Biochemist: The target is holo-[acyl-carrier-protein] synthase from Neisseria meningitidis: MIYGIGTDIVSLKRIIRLNKKFGQAFAGRILTPEELLEFPQAGKPVNYLAKRFAAKEAFAKAVGTGIRGAVSFRNIGIGHDALGKPEFFYGPALSKWLEEQGISRVSLSMSDEEDTVLAFVVAEK

The starting antibody Fv is: VH: QITLKESGPTLVKPTQTLTLTCTVSGFSLTSYAVNWIRQPPGKALEWLGVITRRGYAYYNAAFMSRLTITKDNSKNQVVLTMNNMDPVDTATYYCARQSRGRVNIYFDYWGQGTLVTVSS VL: DIQMTQSPSSLSASVGDRVTITCKASQDILYGVAWYQQKPGKAPKLLIYDASSRHTGVPDRFSGSGYGTDFTFTISSLQPEDIATYFCQQSYEVPPTFGQGTKLEIK

In silico complex, binder last:
């Protein structure tokens, strides 16, 4: 059964502006420790940030709380499975909270084009 | 069976460069990051740095001017290079596998370590 | 960097005793602590992660608890093979940092 859905669209220009405004603190606010160690030294650092920001915002919309309490940027991790499909990982507080809500699975799909990132999240009971 | 083993010289003179090799088995370096951690005699463990599954290296700021971590995925080897060694760098050096998919950073498997002494 | 302060520095107890070791973080790290066992001349072994989760194969007598800055590691009934140094690690931010360790001996 569907518990909720969430989407978020993020422009790279918005991420560039936030990154300039907050400097190094921006990445630290939206990335988990594991993600910080994966944060690209070259290539597309803004795209990496944009994908995580969009996915975590969409997650928060899907579970219905927004970013608050256990549903926080730092407790939501994004990785990829063996097929390269994006998937969520949770810090312990969020894992416990999801159990308490009866949320059994949360699925993620992402797409990007030029300067825009879309995340789509489905939470299931 | 997951194993990590450190190898290299056990005695280094001040100002010389230390090179240690971590040989891994039972997992792929393309699937897991490997960290270097040292323990000076009678002191707490110190994290030196990591090489990620994608081949990026990150270093503790206290050591980053002297450290290089590289790997060869096909040889299952991770290499630590530390320049300008000093007697205070005397320690047991460990390589450790980083846990994956946990949000936070843990070291689920460690090598036995190798003692490196820096003295004239 | 987050400092981890561990106490006591050494501890002597009898087989069957309940043993408690504490670790204090210099700032709020939520549940971001791990506990390791290190026997003399051996590699550290992960026992507890995320404050209270046991790593695979770790006996039930080992447990952890805590949140924020104050963390506790417990051995419910000490066994002879538990002679080791135990230390905590904050896993909350980079660089990960470690406590000084607690040397555990049996009377």
């Amino acid at each position: 059964m569907i518990y909720g859905i969430g989407t978020d669209i993020v422009s790279l220009k918005r991420i560039i502006r936030l990154n300039k405004k907050f400097g190094q603190a921006f990445a630290g606010r939206i990335l988990t420790p594991e993600e910080l160690l994966e944060f690209p030294q070259a290539g597309k650092p803004v795209n990496y940030l944009a994908k995580r920001f969009a996915a975590k915002e969409a997650f928060a919309k899907a579970v219905g709380t927004g970013i608050r309490g256990a549903v926080s940027f730092r407790n939501i991790g994004i990785g990829h499975d063996a097929l390269g499909k994006p998937e969520f990982f949770y810090g312990p507080a969020l894992s416990k909270w999801l159990e308490e809500q009866g949320i059994s699975r949360v699925s993620l799909s992402m797409s990007d084009e030029e300067d825009t990132v879309l995340a789509f999240v489905v939470a299931e009971k | 069976q997951i194993t990590l083993k450190e190898s290299g010289p056990t005695l280094v003179k001040p100002t010389q460069t230390l090179t240690l090799t971590c040989t891994v088995s039972g997992f792929s370096l393309t699937s897991y990051a490997v960290n270097w951690i040292r323990q000076p005699p009678g002191k707490a463990l110190e994290w030196l740095g990591v090489i990620t599954r994608r081949g990026y290296a990150y270093y503790n700021a206290a050591f980053m001017s002297r450290l290089t971590i590289t790997k060869d995925n096909s040889k299952n080897q991770v290499v630590l290079t530390m320049n300008n060694m000093d007697p205070v760098d005397t320690a047991t050096y460990y390589c450790a596998r980083q846990s994956r998919g946990r949000v936070n950073i843990y070291f689920d498997y460690w090598g036995q370590g190798t003692l490196v002494t820096v003295s004239s | 960097d987050i400092q981890m302060t561990q106490s006591p520095s050494s501890l002597s107890a009898s087989v069957g005793d309940r043993v408690t070791i504490t670790c204090k973080a210099s700032q709020d790290i939520l549940y971001g602590v791990a506990w390791y066992q290190q026997k003399p001349g051996k590699a550290p072994k992960l026992l507890i992660y995320d404050a209270s989760s046991r790593h695979t194969g770790v006996p039930d007598r080992f447990s952890g608890s805590g949140y924020g800055t104050d963390f506790t590691f417990t051995i419910s009934s000490l066994q002879p093979e538990d002679i080791a140094t135990y230390f905590c690690q904050q896993s909350y931010e980079v660089p990960p940092t470690f406590g000084q360790g607690t040397k555990l001996e049996i009377k």

Where do they meet?

Structural biologist: Mainly along target residues 32–42, Arg74 and 89–93. HC and LC mark the antibody's heavy and light chains, each numbered sequentially; unprefixed residues are the target's. Both chains touch Leu37, while the third HC loop hydrogen-bonds to Glu34. All structures and shifts in binding here come from computation, not experiment.

Biochemist: What do HC Arg54Asn and HC Tyr58Leu do?

Structural biologist: The arginine grazes Glu38; the tyrosine lies against Leu37 and Gln41 and hydrogen-bonds to Phe39's backbone. Predicted affinity falls. The asparagine engages Gln41, but the leucine only brushes Leu37. The starting design remains the parent, since only improvements carry forward.

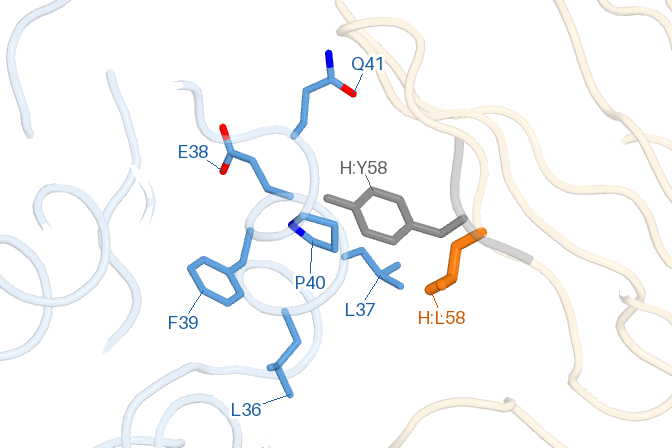
HC Tyr58Leu beside target residues Leu36–Gln41, with the old side chain gray, the new orange and the target blue. Each close-up shows one of several predicted models, with close polar atoms joined by dashes; the text counts only contacts that most of the models share.

Biochemist: And HC Tyr58Leu with HC Val103Tyr?

Structural biologist: The valine nestles among Thr32, Phe89, Tyr90 and Gly91, pairing backbones with Glu34. There is a large predicted loss, with no reliable binding geometry. Tyrosine may overfill that niche.

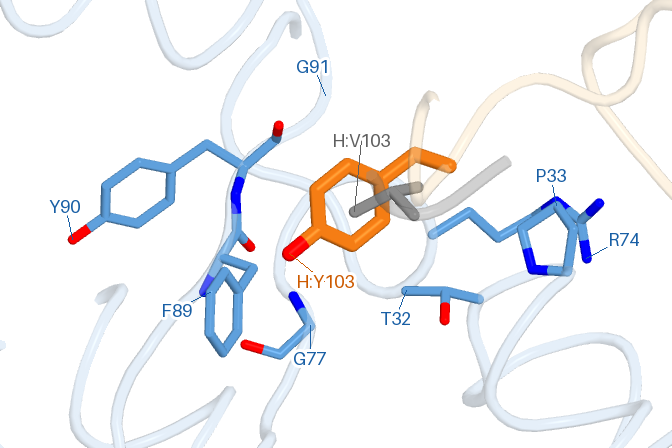
HC Val103Tyr near Thr32, Phe89 and Tyr90.

Biochemist: Suppose HC Tyr58Leu accompanies HC Arg53Lys and LC Asp50Ile.

Structural biologist: The arginine forms a salt bridge with Glu38, and the aspartate touches Pro92. Predicted affinity falls steeply, and placement becomes uncertain. Lysine keeps the charge but perhaps misses the bridge's geometry.

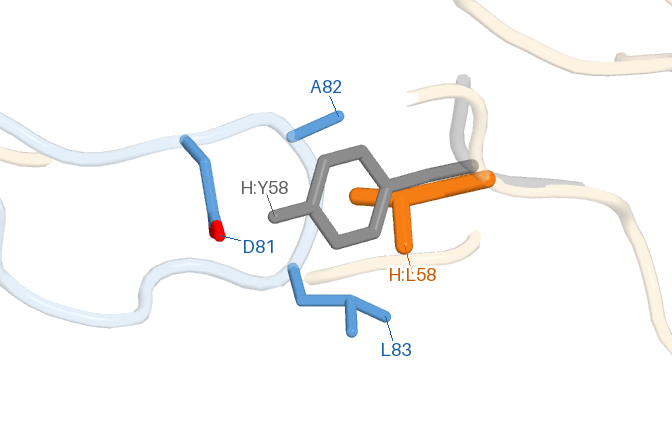
HC Tyr58Leu near Asp81, Ala82 and Leu83, with the old binder overlaid on the new pose.

Biochemist: What about HC Asn104Ser and LC Val94Ile?

Structural biologist: The asparagine skims Pro33 and Arg74; the valine rests on Leu37. These modest mutations bring a large predicted loss. No dependable complex emerges to explain it.

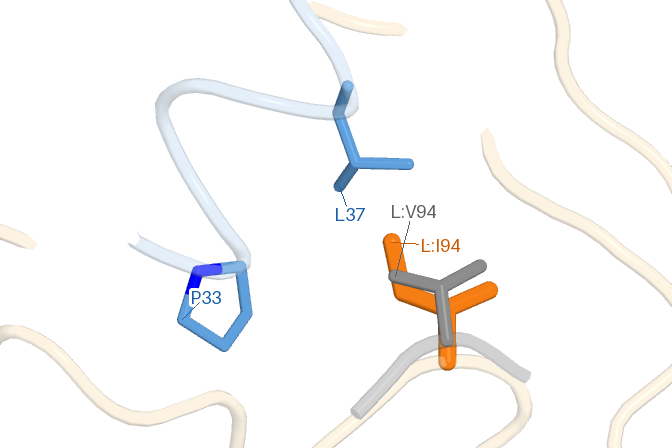
LC Val94Ile beside Pro33 and Leu37.

Biochemist: Next, HC Tyr58Lys, HC Gln98Leu and LC Pro95Ser?

Structural biologist: The tyrosine spans Leu37, Phe39 and Gln41, the glutamine grazes Glu34 and Leu37, and the proline lacks a consistent contact. Predicted affinity is about unchanged, so the parent stays. Both new HC residues merely brush Leu37; fresh contacts from HC Thr52 and HC Arg54 may compensate.

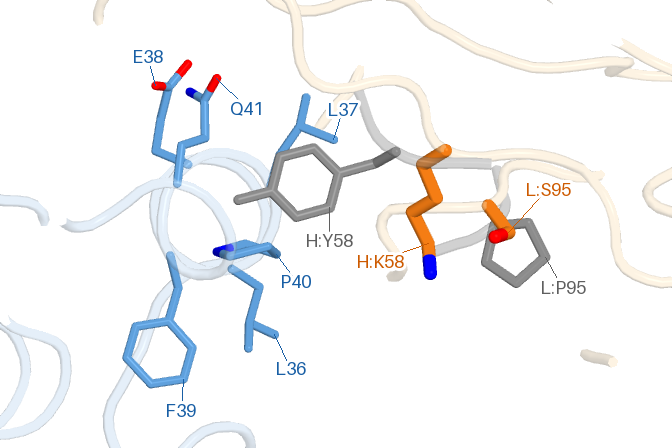
HC Tyr58Lys and LC Pro95Ser with Leu36–Gln41.

Biochemist: What follows from HC Arg53Lys, HC Gly101Met and HC Ile105Val?

Structural biologist: The arginine pairs with Glu38, the glycine's backbone bonds to Glu34, and the isoleucine covers Pro33 and Leu37. Predicted affinity falls sharply, leaving the docking unresolved. Disturbing three contact points together may be too much.

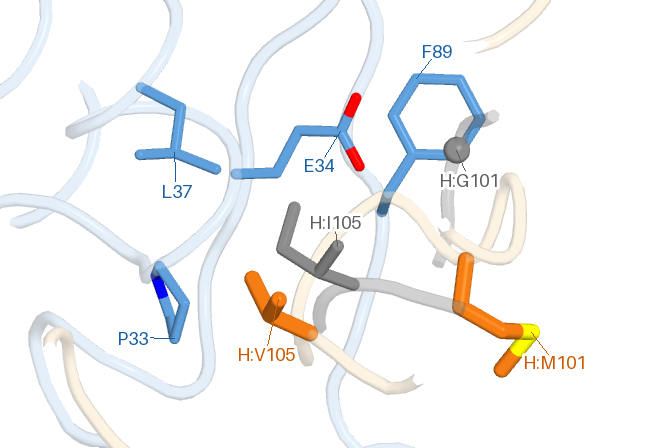
HC Ile105Val and HC Gly101Met near Pro33, Glu34, Leu37 and Phe89.

Biochemist: How do HC Ala57Asn and LC Leu30Trp fare?

Structural biologist: The alanine's backbone bonds to Gln41, while the leucine has no regular partner. Predicted affinity rises, making this the parent. The asparagine keeps that bond and the tryptophan reaches Ala70 and Ala93, plausibly burying more nonpolar surface. LC Tyr31 also gains Lys96, although HC Tyr58 leaves Gln41.

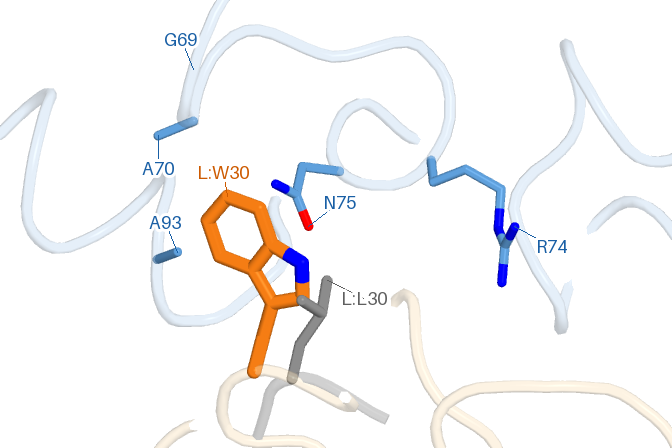
LC Leu30Trp near Ala70, Asn75 and Ala93.

Biochemist: From there, HC Tyr58Asn and LC Tyr92Trp?

Structural biologist: The HC tyrosine now rests on Leu36 and Leu37; the LC tyrosine lies against Arg74 and bonds to it through its backbone. This step gives a predicted loss. Tryptophan preserves both Arg74 contacts, and asparagine bonds to the Leu36 and Leu37 backbones. The cost may lie elsewhere: HC Gly101 releases Glu34, and HC Arg54, though now bridging to Glu38, approaches the target's like-charged Arg52.

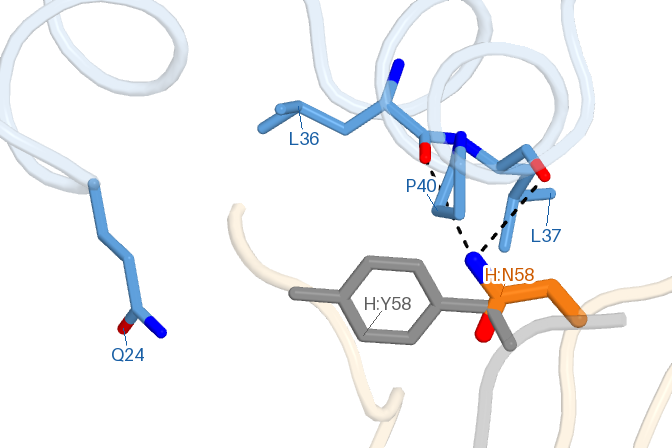
HC Tyr58Asn beside Leu36, Leu37 and Pro40.

Biochemist: And HC Val103Asp with LC Tyr31Trp?

Structural biologist: The valine occupies its niche by Phe89; the tyrosine meets Pro92, Ala93 and Lys96, hydrogen-bonding to the last. The predicted loss is large, with no trustworthy arrangement. Burying a charge in the valine's place is probably costly.

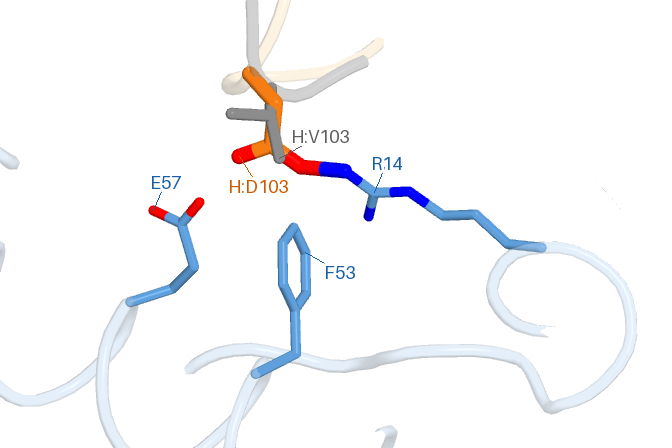
HC Val103Asp near Arg14, Phe53 and Glu57, with the old binder overlaid on the new pose.

Biochemist: What of HC Tyr58Ile, LC Trp30Glu and LC His55Phe?

Structural biologist: The tyrosine touches Leu36 and Leu37, the tryptophan Ala70 and Ala93, and the histidine nothing consistently. Predicted affinity falls slightly. Isoleucine meets Leu37 and Pro40, and glutamate hydrogen-bonds to Asn75, perhaps nearly offsetting the lost rings.

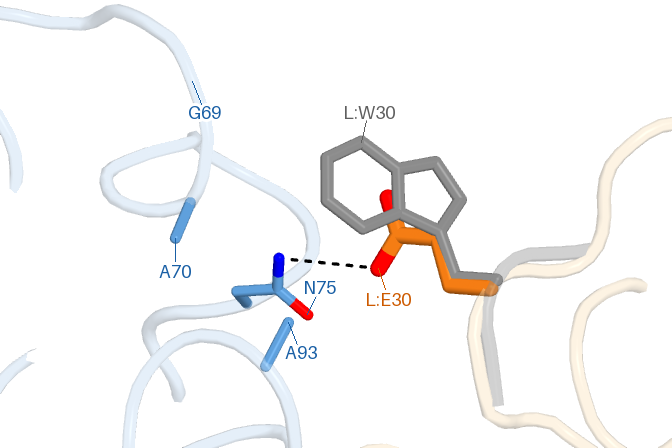
LC Trp30Glu near Ala70, Asn75 and Ala93.

Biochemist: Suppose the step is HC Asn57Thr with HC Tyr58Lys.

Structural biologist: The asparagine's backbone holds Gln41, next to the tyrosine on Leu36 and Leu37. A predicted loss follows. Threonine only skims Gln41 and lysine retains just Leu37, so this loop's grip seems to loosen.

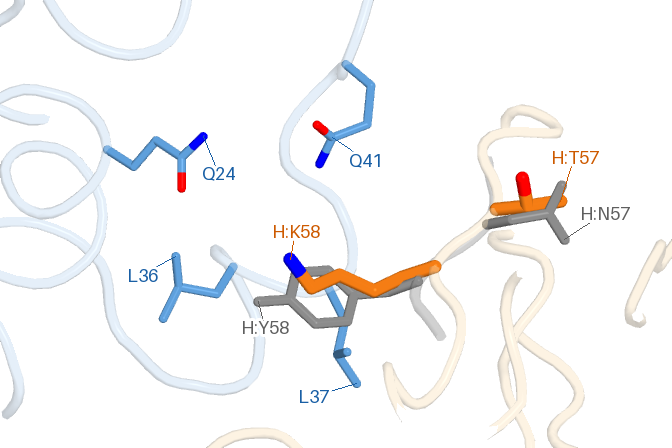
HC Tyr58Lys and HC Asn57Thr beside Leu36, Leu37 and Gln41.

Biochemist: How about HC Thr52Arg, HC Arg102His and HC Asn104Gly?

Structural biologist: The threonine touches Glu38, the arginine's backbone bonds to Glu34, and the asparagine grazes Pro33 and Pro92. Predicted affinity falls a long way, without a settled pose. Glycine might make the third HC loop too flexible.

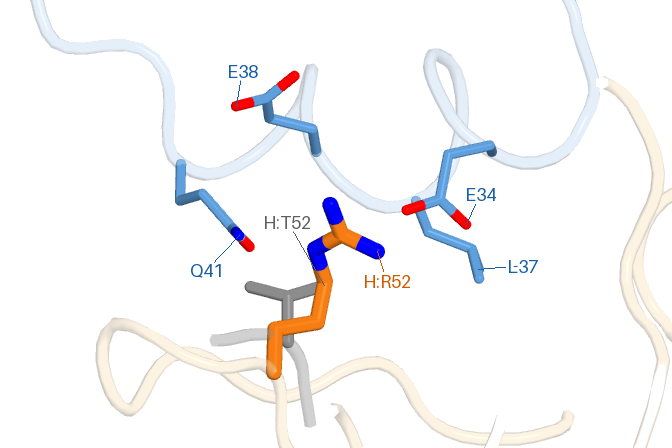
HC Thr52Arg near Glu34, Leu37 and Glu38.

Biochemist: And HC Arg102Lys with HC Asn104Met?

Structural biologist: These replace the same residues by Glu34, Pro33 and Pro92. Again the predicted loss is large and the placement doubtful. Every step replacing HC Asn104 has behaved this way, suggesting it supports the loop's shape, though it never changes alone.

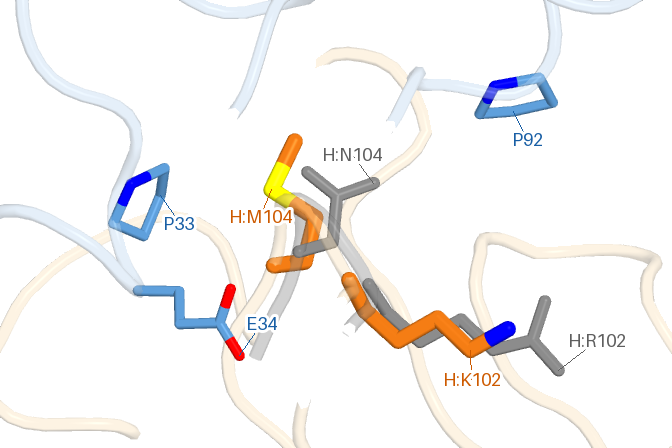
HC Asn104Met and HC Arg102Lys near Pro33, Glu34 and Pro92.

Biochemist: What do HC Asn57Ala, HC Tyr58Asn and HC Arg102Thr do?

Structural biologist: The old residues contact Gln41, the Leu36–Leu37 pair and Glu34, respectively. Predicted affinity falls. The new asparagine bonds to Gln41 and Leu37's backbone, but alanine only grazes Gln41, and HC positions 101 and 102 both lose their Glu34 bonds, a likely cost.

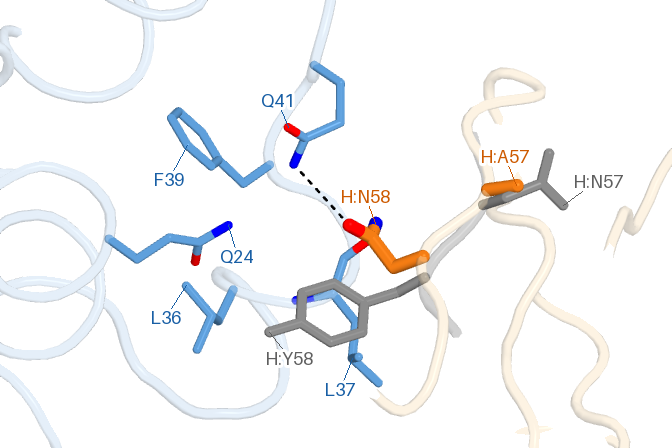
HC Tyr58Asn and HC Asn57Ala beside Leu37, Phe39 and Gln41.

Biochemist: Next, HC Val50Trp and LC Tyr31Met?

Structural biologist: The valine sits against Leu37, the tyrosine against Pro92, Ala93 and Lys96. A large predicted loss results, with no convincing fit. Tryptophan may crowd Leu37, and methionine lacks the tyrosine's ring and hydroxyl.

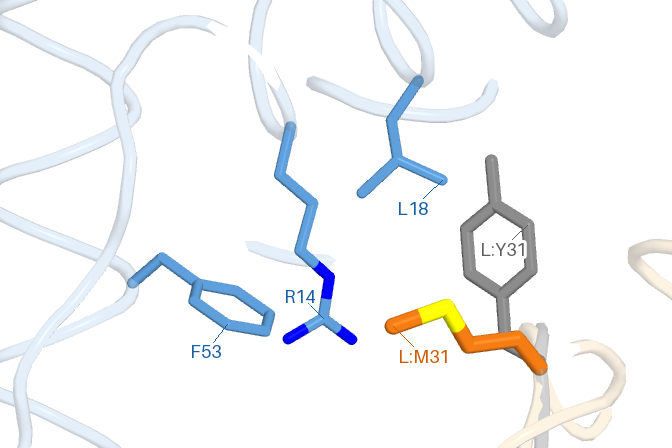
LC Tyr31Met near Arg14, Leu18 and Phe53, with the old binder overlaid on the new pose.

Biochemist: What about HC Thr52Arg, LC Trp30Ile and LC Tyr92Gln?

Structural biologist: The threonine meets Glu38, the tryptophan Ala70 and Ala93, and the tyrosine Arg74. Predicted affinity falls heavily. Arginine gains a salt bridge to Glu34, but HC Gly101 loses its bond there. Isoleucine scarcely reaches the target and glutamine keeps only the backbone bond to Arg74, so lost packing probably contributes.

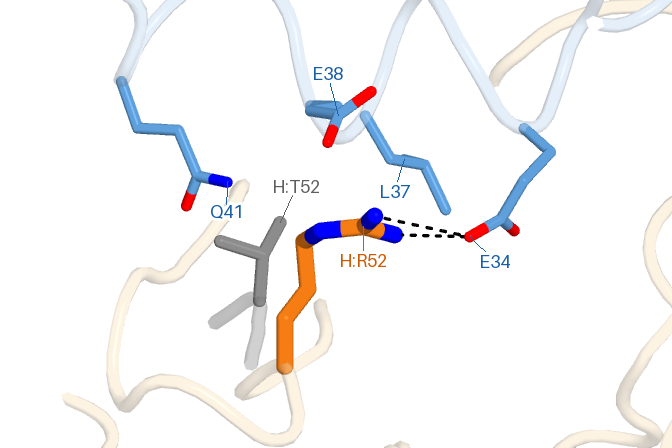
HC Thr52Arg with Glu34, Leu37, Glu38 and Gln41.

Biochemist: And HC Asn57Ala, LC Trp30Glu and LC Tyr92Trp?

Structural biologist: The asparagine bonds to Gln41, the tryptophan covers Ala70 and Ala93, and the tyrosine lies along Arg74. This step brings a predicted gain and becomes the parent. Alanine keeps the backbone bond, glutamate bonds to Asn75, and the new tryptophan holds Arg74. Each mutation appeared earlier in a losing step that also replaced HC Tyr58. Here that tyrosine stays and regains its Phe39 bond, which may explain the difference.

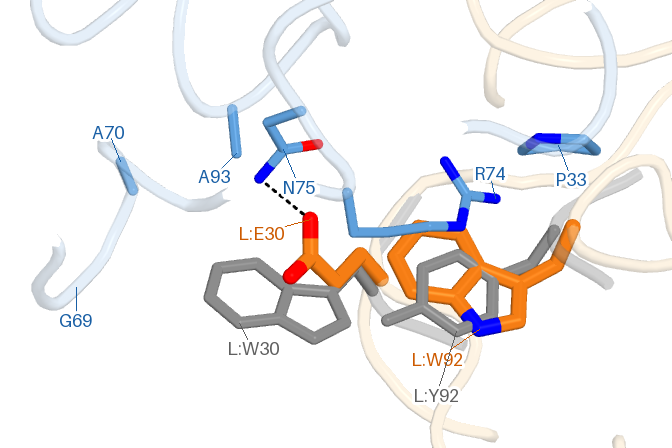
LC Trp30Glu and LC Tyr92Trp near Ala70, Arg74 and Asn75.

Biochemist: How do HC Tyr56Trp and HC Gly101Tyr fare?

Structural biologist: The tyrosine lies on Pro40 and Gln41; the glycine offers only its backbone bond to Glu34. Predicted affinity rises, and both are kept. Tryptophan extends to Ala42. The new tyrosine retains the Glu34 bond, rests against Gly79 and Phe89, and bonds to His80's backbone. Either enlarged contact could be responsible.

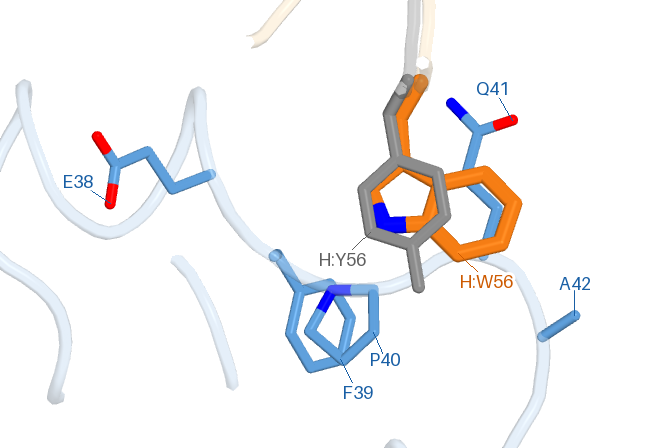
HC Tyr56Trp beside Pro40, Gln41 and Ala42.

Biochemist: Which design is best overall?

Structural biologist: This one, with a large predicted gain over the start. It carries HC Tyr56Trp, HC Gly101Tyr, LC Leu30Glu and LC Tyr92Trp: VH: QITLKESGPTLVKPTQTLTLTCTVSGFSLTSYAVNWIRQPPGKALEWLGVITRRGWAYYNAAFMSRLTITKDNSKNQVVLTMNNMDPVDTATYYCARQSRYRVNIYFDYWGQGTLVTVSS VL: DIQMTQSPSSLSASVGDRVTITCKASQDIEYGVAWYQQKPGKAPKLLIYDASSRHTGVPDRFSGSGYGTDFTFTISSLQPEDIATYFCQQSWEVPPTFGQGTKLEIK

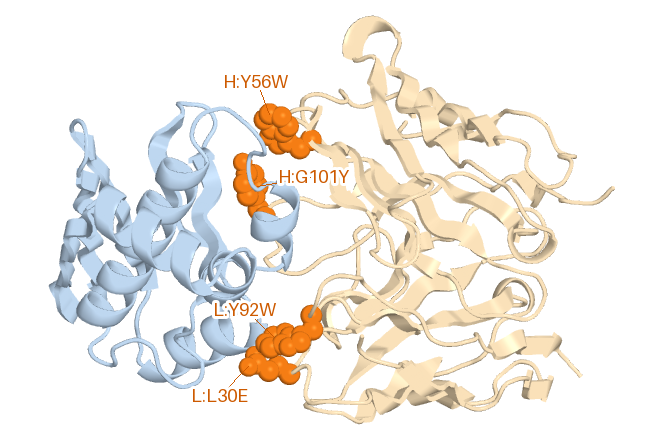
The whole final complex, target pale blue and binder pale orange, with side chains that differ from the start as orange spheres.

Biochemist: So what does this target want?

Structural biologist: The predictions favor a nonpolar collar around Leu37, including compact HC Val50, HC Ile105 and LC Val94, plus HC Tyr58, which also bonds to Phe39. They favor backbone bonds from HC 101–103 to Glu34, a small hydrophobic residue at HC 103, and HC Arg53 opposite Glu38. Around that core, aromatics suit HC 56, HC 101, LC 31 and LC 92, while LC 30 can use glutamate toward Asn75 or tryptophan toward Ala70.

Mutations always came in groups, so individual blame is uncertain. Still, the predictions argue against bulk at HC 50, bulk or charge at HC 103, arginine at HC 52, and replacing HC Arg53, HC Tyr58, HC Asn104 or LC Tyr31.